# Designing a minibinder against a Lachnospiraceae Spo0A domain

The target was the sporulation initiation factor Spo0A C-terminal domain-containing protein from Lachnospiraceae.

Target sequence: MDEIHKLLWRIGLRPNYVGYHYLAYAIKLVTEDETYLFNVTKRLYPEIASHSGTKVKNVERAIRSLITNYWDQFGGSYLSHLFGCPIVTKPYTREFIAILANILKLNTYV

Starting binder: MSAKELYEMLLKSPEEAKEYVDSGKATLSEKLILMIIIRQLKDAAKIIAKDPKDPDLQKAAKKFIKEMAELGKEYDKILKEYEKLEAKQ

The two are predicted to dock like this:
């Protein structure tokens, strides 16, 4: 969890957004089991919603909104550098989570 | 392979990237990363194709978009099959 928060702070995200905590937990789950990325609506979001005591729709909306705000504020330049591949358009939610999980894996965070 | 290595392989030879996936060497994670890279490259080429100061470059960009779309379709089929198997658990 500390390495996830360090990454999120590094790219400019802060915990004042509800979507921040959902995203941090999403990255944790995907780091533990990557198959969450292949069933986001039936596994990933429900698990986050259950953990957080909220509805799946709220989780999905909050993360998507956070990603949109991130992209509008920062664009893809620093994220491209960390990922190692150009990111020229806003990633889909699944893609954004996958990118951050991949960046953590390359830095050997377990 | 890292995202950077997958990206460089795809740029050097889309055929090599296809073979990496088709041969079964690519992990499921690597396939998803390749899908992300393919979409980003396709989107970059669309920007070039919209601003044609060089008709040959515009034509090359449109061809590249088609190539990336074909690769994306194939990888999307693979991921959808995996999603079906996960849903049956």
């Amino acid at each position: 969890m500390d390495e996830i928060h360090k990454l999120l702070w590094r790219i400019g995200l802060r915990p004042n957004y509800v979507g921040y905590h959902y995203l941090a937990y999403a990255i944790k789950l995907v780091t533990e089991d990557e198959t969450y990325l292949f069933n986001v609506t039936k596994r990933l979001y429900p698990e986050i919603a259950s953990h957080s005591g909220t509805k799946v729709k709220n989780v999905e909306r909050a993360i998507r909104s956070l990603i949109t705000n991130y992209w509008d504020q920062f664009g893809g330049s620093y994220l491209s550098h960390l990922f190692g591949c150009p990111i020229v358009t806003k990633p889909y939610t699944r893609e954004f989570i996958a990118i951050l999980a991949n960046i953590l894996k390359l830095n050997t965070y377990v | 392979m890292s995202a950077k290595e997958l990206y460089e392989m795809l740029l050097k030879s889309p055929e090599e990237a296809k073979e990496y996936v088709d041969s079964g060497k690519a992990t499921l994670s690597e396939k998803l990363i390749l899908m992300i890279i393919i979409r980003q490259l396709k989107d970059a080429a669309k920007i070039i194709a919209k601003d044609p100061k060089d008709p040959d470059l515009q034509k090359a960009a449109k061809k590249f978009i088609k190539e990336m779309a074909e690769l994306g379709k194939e990888y999307d089929k693979i991921l959808k099959e995996y999603e079906k198997l996960e849903a049956k658990q």

All structures and binding outcomes here were computed, and none was measured.

## The patch around target E34 and F38

The first candidate, A44E + L79M, was predicted to be neutral for binding, so the starting design remained the current lead. Binder E44 lay against target V88 as the alanine had, and M79 took over the leucine's contact with target F38. Both sites seemed able to accept another side chain while keeping the same partner.

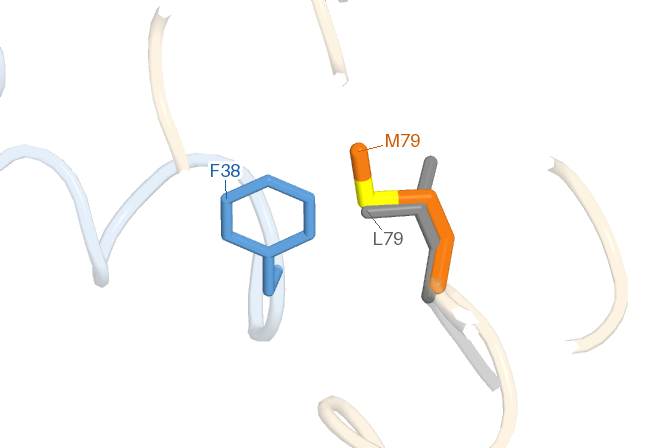
L79M beside target F38, with the old side chain in gray, the new one in orange and the target in blue. These views use one predicted model apiece and draw its polar contacts as dashes; the description keeps to bonds found in a majority of the models.

The K18F + S29L + A45G candidate, modelled with the target, appeared to be a stronger binder and became the current lead. Binder S29 had only grazed target E34, whereas leucine settled against target E34, A98, A101 and N102, with a backbone hydrogen bond to E34. Neighboring binder L28 and I33 also gained contacts. Positions 18 and 45 made no lasting contact before or after, so filling the space at 29 was the likeliest explanation, although it was not tested alone.

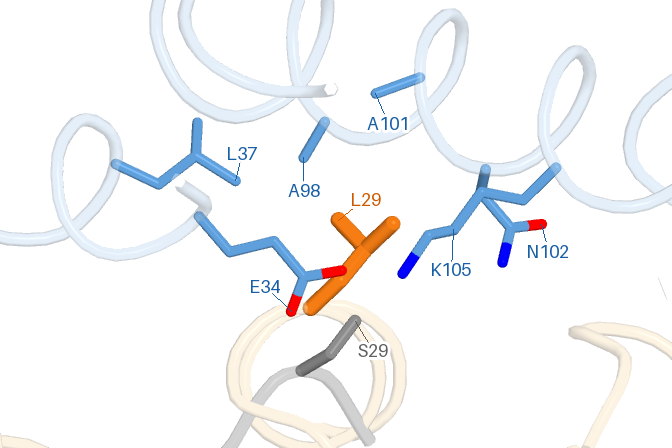
S29L among target E34, A98, A101 and N102.

With Y7W + T27K + L28F, predicted binding came out weaker than for the current lead. Binder W7 kept the tyrosine's contacts with target C85 and P86, and position 27 stayed marginal. F28 lost the leucine's contact with target T35, and binder L79 came away from target F38. A rigid ring at 28 may have fitted this shared patch poorly.

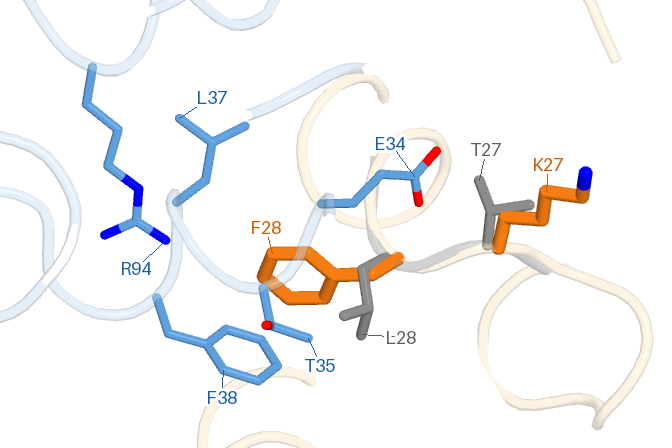
L28F and T27K near target E34, T35 and F38.

## Helix 3 and the target surface from R94 to the T89 loop

Following L28I + Q40I + E83D, the binder was expected to hold the target far less tightly. Binder Q40 had hydrogen-bonded to the backbone of target V88 and T89 and to the T89 side chain. Isoleucine, lacking an amide, kept only the contact with target I87. The shorter D83 lost the salt bridge to target R94 and scarcely reached F38, while I28 lost its backbone bond to target E34. Any of these losses could have contributed.

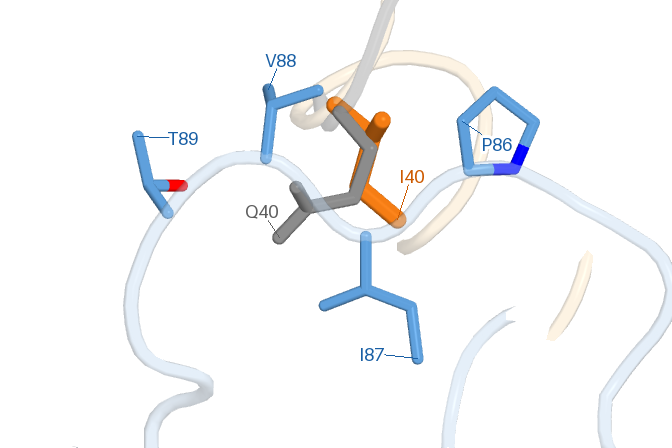
Q40I against the target loop from P86 to T89.

The L28N + L32N + D43E candidate showed essentially unchanged predicted binding and was not kept. Binder N28 still touched target E34 and F38, and N32 traded the leucine's packing on target R94 and A98 for a hydrogen bond to R94. Binder E43 and Q40 no longer bonded to the target T89 side chain, and the binder E83 salt bridge disappeared. Those links looked dispensable here, perhaps because of the new bond and because Q40 still held the loop's backbone.

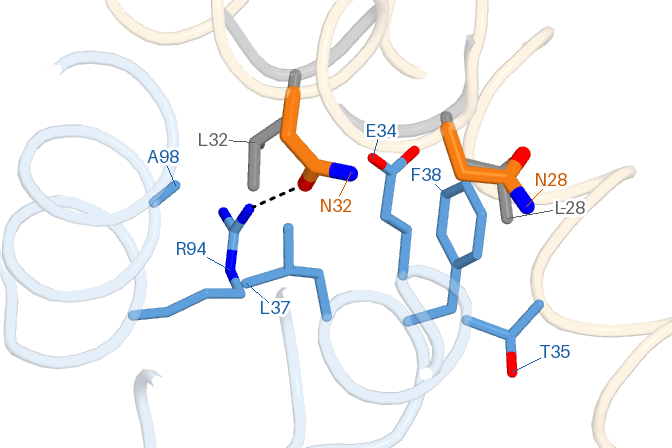
L28N and L32N near target E34, L37, F38 and R94.

L28M + I33T + L85K, applied to the current lead, yielded a predicted equivalent and was also set aside. Binder M28 kept the leucine's contacts except target T35. T33 still touched target F83 and replaced packing on target A98 and N102 with a hydrogen bond to N102, a plausibly even trade. Binder position 85 stayed off the interface.

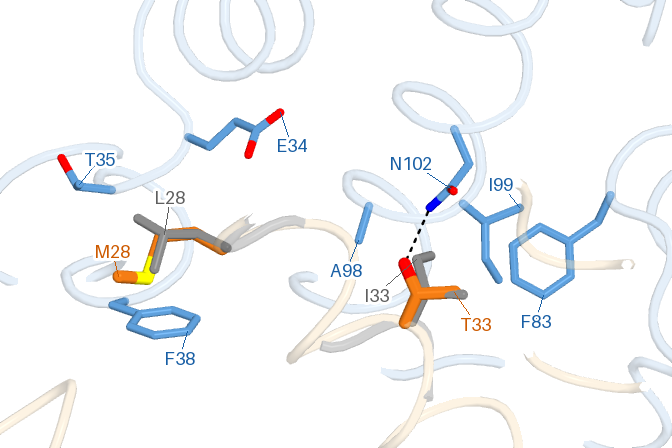
L28M and I33T with target E34, F38, F83 and N102.

The Q40V + E83W changes hurt predicted binding badly. Like isoleucine before it, valine at binder position 40 touched target I87 but could not hydrogen-bond to the loop. Binder R39 also lost its bond to the target K90 backbone, though it gained one to T89. W83 lay on target F38 but had no charge to pair with R94. Exposed backbone groups need polar partners, so covering them with a hydrocarbon was probably costly.

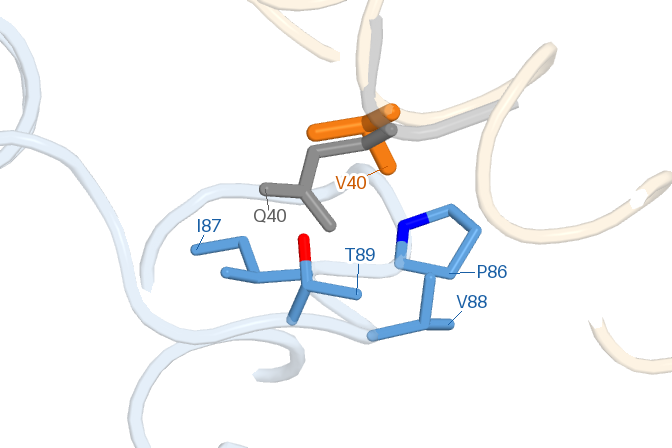
Q40V beside target I87, V88 and T89.

## The face around target F83 and its flanks

The A3P + E83K candidate looked like a weaker binder in the model. Binder P3 kept the alanine's contact with target F83 and added N102. K83, however, put a positive charge where glutamate had paired with target R94, and it only brushed target F38. Binder L28, L29 and I33 also lost contacts. Charge reversal was a reasonable suspect, though the proline could have contributed.

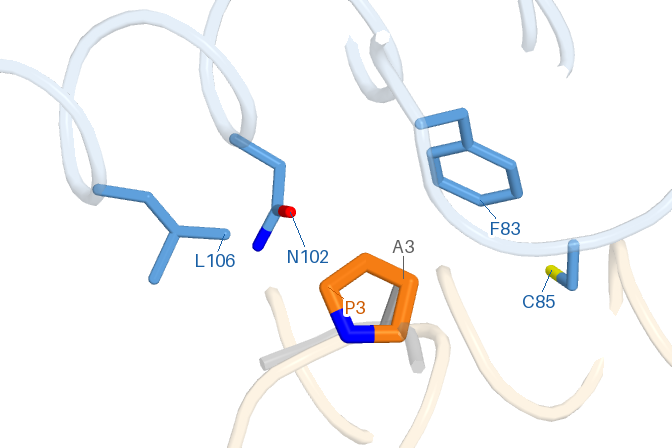
A3P near target F83, N102 and L106.

With I37F + D43N, computed binding fell below that of the current lead. Binder N43 preserved the aspartate's hydrogen bond to target T89, and F37 added target F83 to the isoleucine's contact with C85. The only loss was binder K4 leaving target G84. The contacts did not clearly explain the decline, although the larger ring may have nudged helix 1 aside.

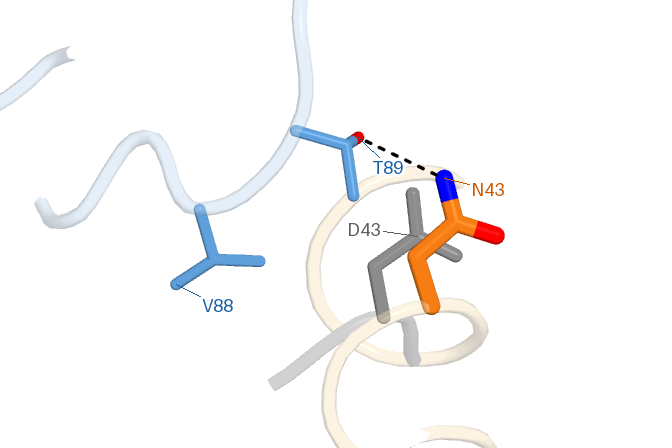
D43N beside target V88 and T89.

After A3R + I36V + R39M, the binder was predicted to grip much more loosely. Binder R3 made new hydrogen bonds around target L82, F83 and N102, and V36 added F83 to its contacts with target E95 and I99. But M39 lost everything the arginine had supplied: a salt bridge to target E95, packing on Y92 and a bond to the K90 backbone. That loss probably outweighed the additions.

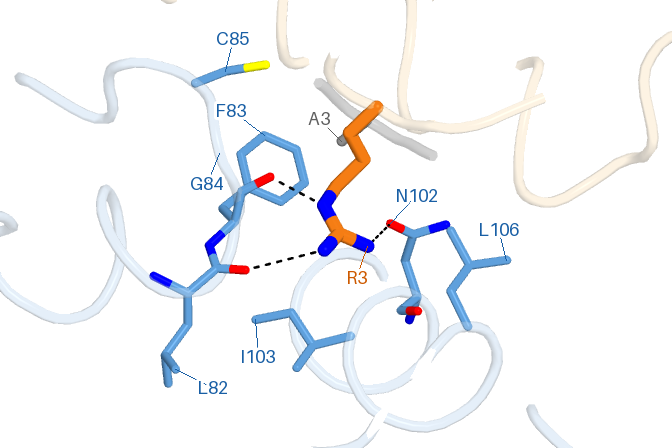
A3R among target L82, F83, N102 and I103.

The L29P + A87L candidate showed poorer predicted binding. Binder P29 touched only target E34, giving up the backbone bond and the leucine's reach to target A98, A101 and N102. Proline has no backbone NH to donate and folds back on itself, which would account for both losses. Binder L28 and I33 shed contacts too, and a new one between binder L87 and target K42 evidently did not compensate.

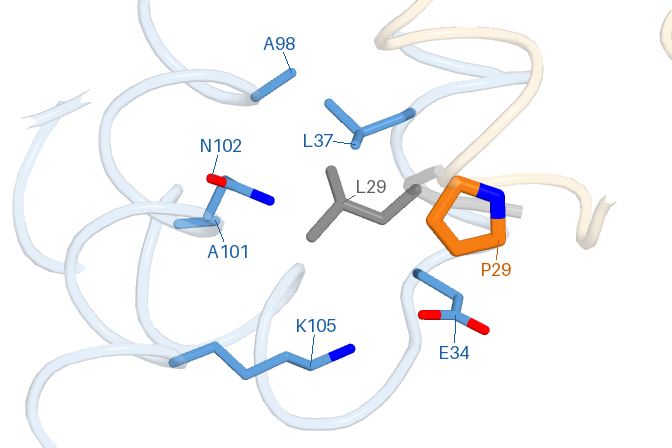
L29P near target E34, A98, A101 and N102.

L28N + I36F + I37K yielded a far looser binder by prediction. The model could not place it reliably on the target, so there were no new contacts to interpret. Since N28 had been tolerated earlier, suspicion fell on the other changes. Binder I36 had rested on target E95 and I99, and I37 on target C85. A bulky ring and a charge may have been too much for this largely nonpolar center.

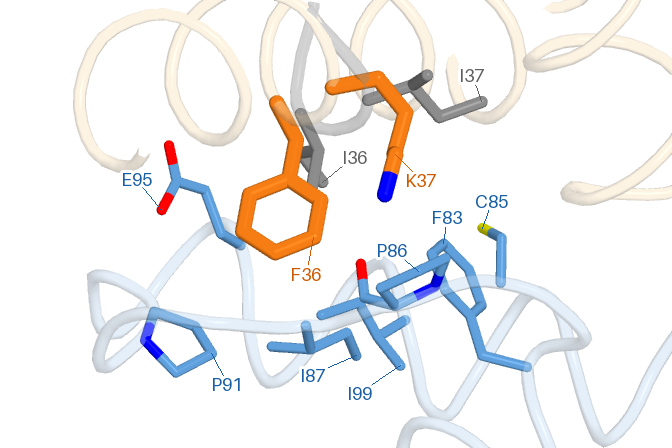
I36F and I37K with target F83, C85, E95 and I99.

The I37F + E83M changes were predicted to damage binding severely. Binder F37 again touched target F83 and C85, and binder K4 again left target G84. M83 kept the contact with target F38 but lost the R94 salt bridge, while binder L28 and L29 also lost contacts. The drop was larger than with I37F + D43N, suggesting that replacing binder E83 cost more than that change at 43.

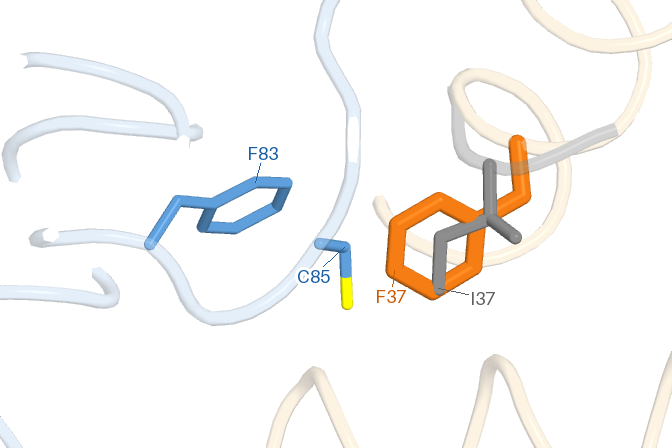
I37F against target F83 and C85.

## The start of helix 3 and the binder's N terminus

The L28M + K31A candidate appeared stronger when modelled with the target and became the current lead. The contacts did not explain why. Binder M28 touched only target F38, losing the leucine's links to E34 and T35, and position 31 had no steady partner either way. M28 had already appeared in a neutral candidate, so K31A may have mattered, perhaps because alanine favors a helix, but this was not isolated.

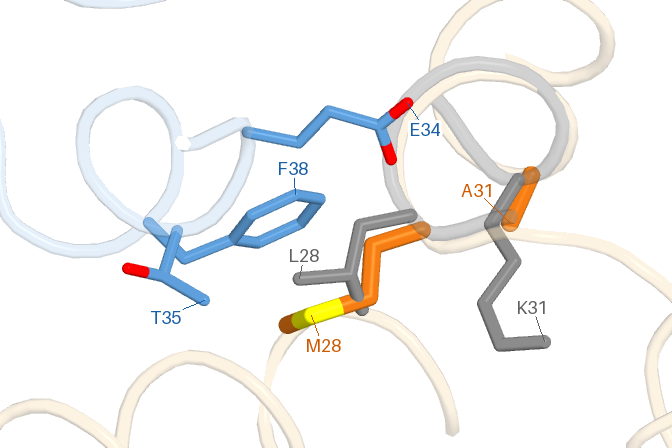
L28M and K31A near target E34, T35 and F38.

With L29M + R39H + Q40L, predicted binding came out far weaker than for the current lead. Binder M29 touched target E34 and L37 but no longer A98 or N102, and binder L32 and I33 also left target A98. H39 retained target Y92 and hydrogen-bonded to E95, but lost the salt bridge and the K90 backbone bond. L40 kept only target I87. Much of the polar hold on the loop was gone, which fitted the earlier results at 39 and 40.

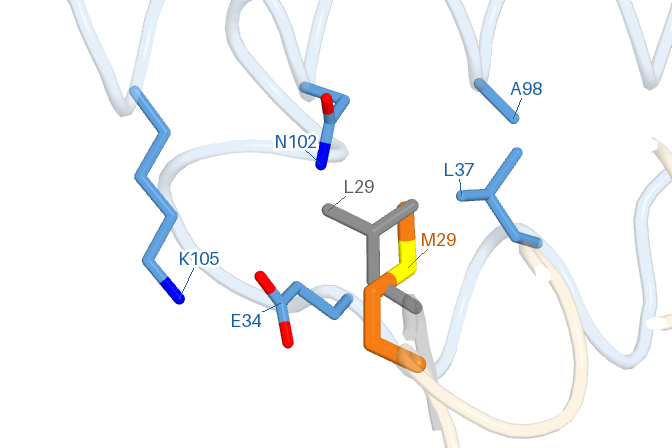
L29M near target E34, L37, A98 and N102.

Following A3S + Y7T, the binder was expected to bind about as tightly as the current lead, which stayed in place. Binder S3 added hydrogen bonds to target N102 and the F83 backbone, while the smaller T7 kept target C85 but lost P86. Binder I36 and I37 picked up contacts with target F83. Gains and losses may simply have cancelled.

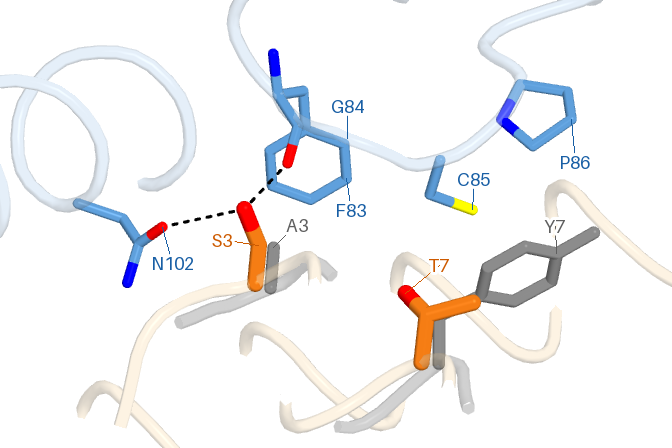
A3S and Y7T beside target F83, C85, P86 and N102.

The A3M + E86A candidate showed better predicted binding and became the current lead. Alanine at binder position 3 had touched only target F83, whereas methionine extended to C85 and I99, a nonpolar patch suited to its flexible chain. Binder A86 kept target F38 but gave up T35 and a backbone bond to N39. Elsewhere, binder M1 gained a backbone bond to target N102, M28 regained target E34 and T35, and I33 left target F83. Fuller packing at position 3 was a plausible cause, though inseparable from E86A.

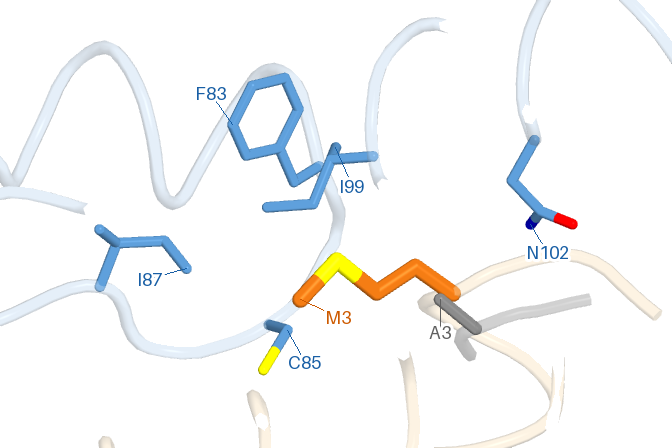
A3M among target F83, C85 and I99.

## What the target wants from a binder

That last candidate was the best overall, carrying A3M + K18F + L28M + S29L + K31A + A45G + E86A. It was predicted to bind far better than the starting design, with a confidently modelled interface.

Final binder: MSMKELYEMLLKSPEEAFEYVDSGKATMLEALILMIIIRQLKDAGKIIAKDPKDPDLQKAAKKFIKEMAELGKEYDKILKEYEKLAAKQ

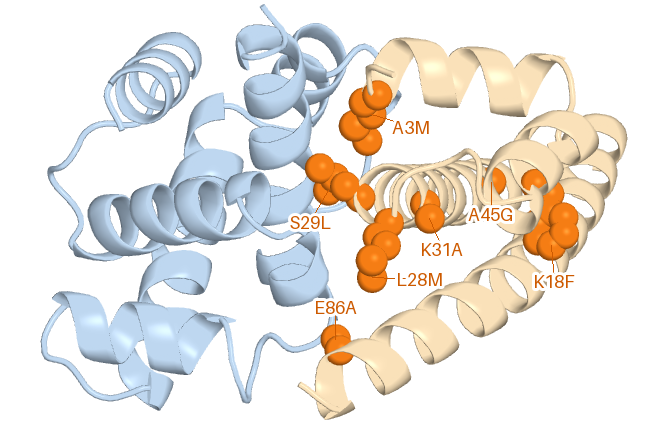
The final complex, with the target in pale blue, the binder in pale orange and side chains that differ from the start as orange spheres.

The predictions favored a helix 3 that combined nonpolar packing with a polar hold on the target's V88–K90 loop. Binder Q40 bonded to that loop's backbone, while R39 reached both the backbone and target E95. Every candidate replacing either fared far worse, although always alongside other changes.

For packing, the models favored leucine at binder position 29 against target A98, A101 and N102, methionine at 3 against target F83, C85 and I99, and the original isoleucines at 36 and 37. Around target F38, they favored M28 and a glutamate at binder position 83. Every candidate replacing that glutamate did worse, though its salt bridge to target R94 was lost once without apparent cost. Binder positions 32, 33, 43, 44 and 79 looked more forgiving.

The predictions argued against hydrophobic replacements at binder positions 39 and 40, proline at 29, lysine at 37 or 83, and aromatic rings at 28, 36 or 37. Extra contacts elsewhere did not rescue candidates that had lost their hold on the loop.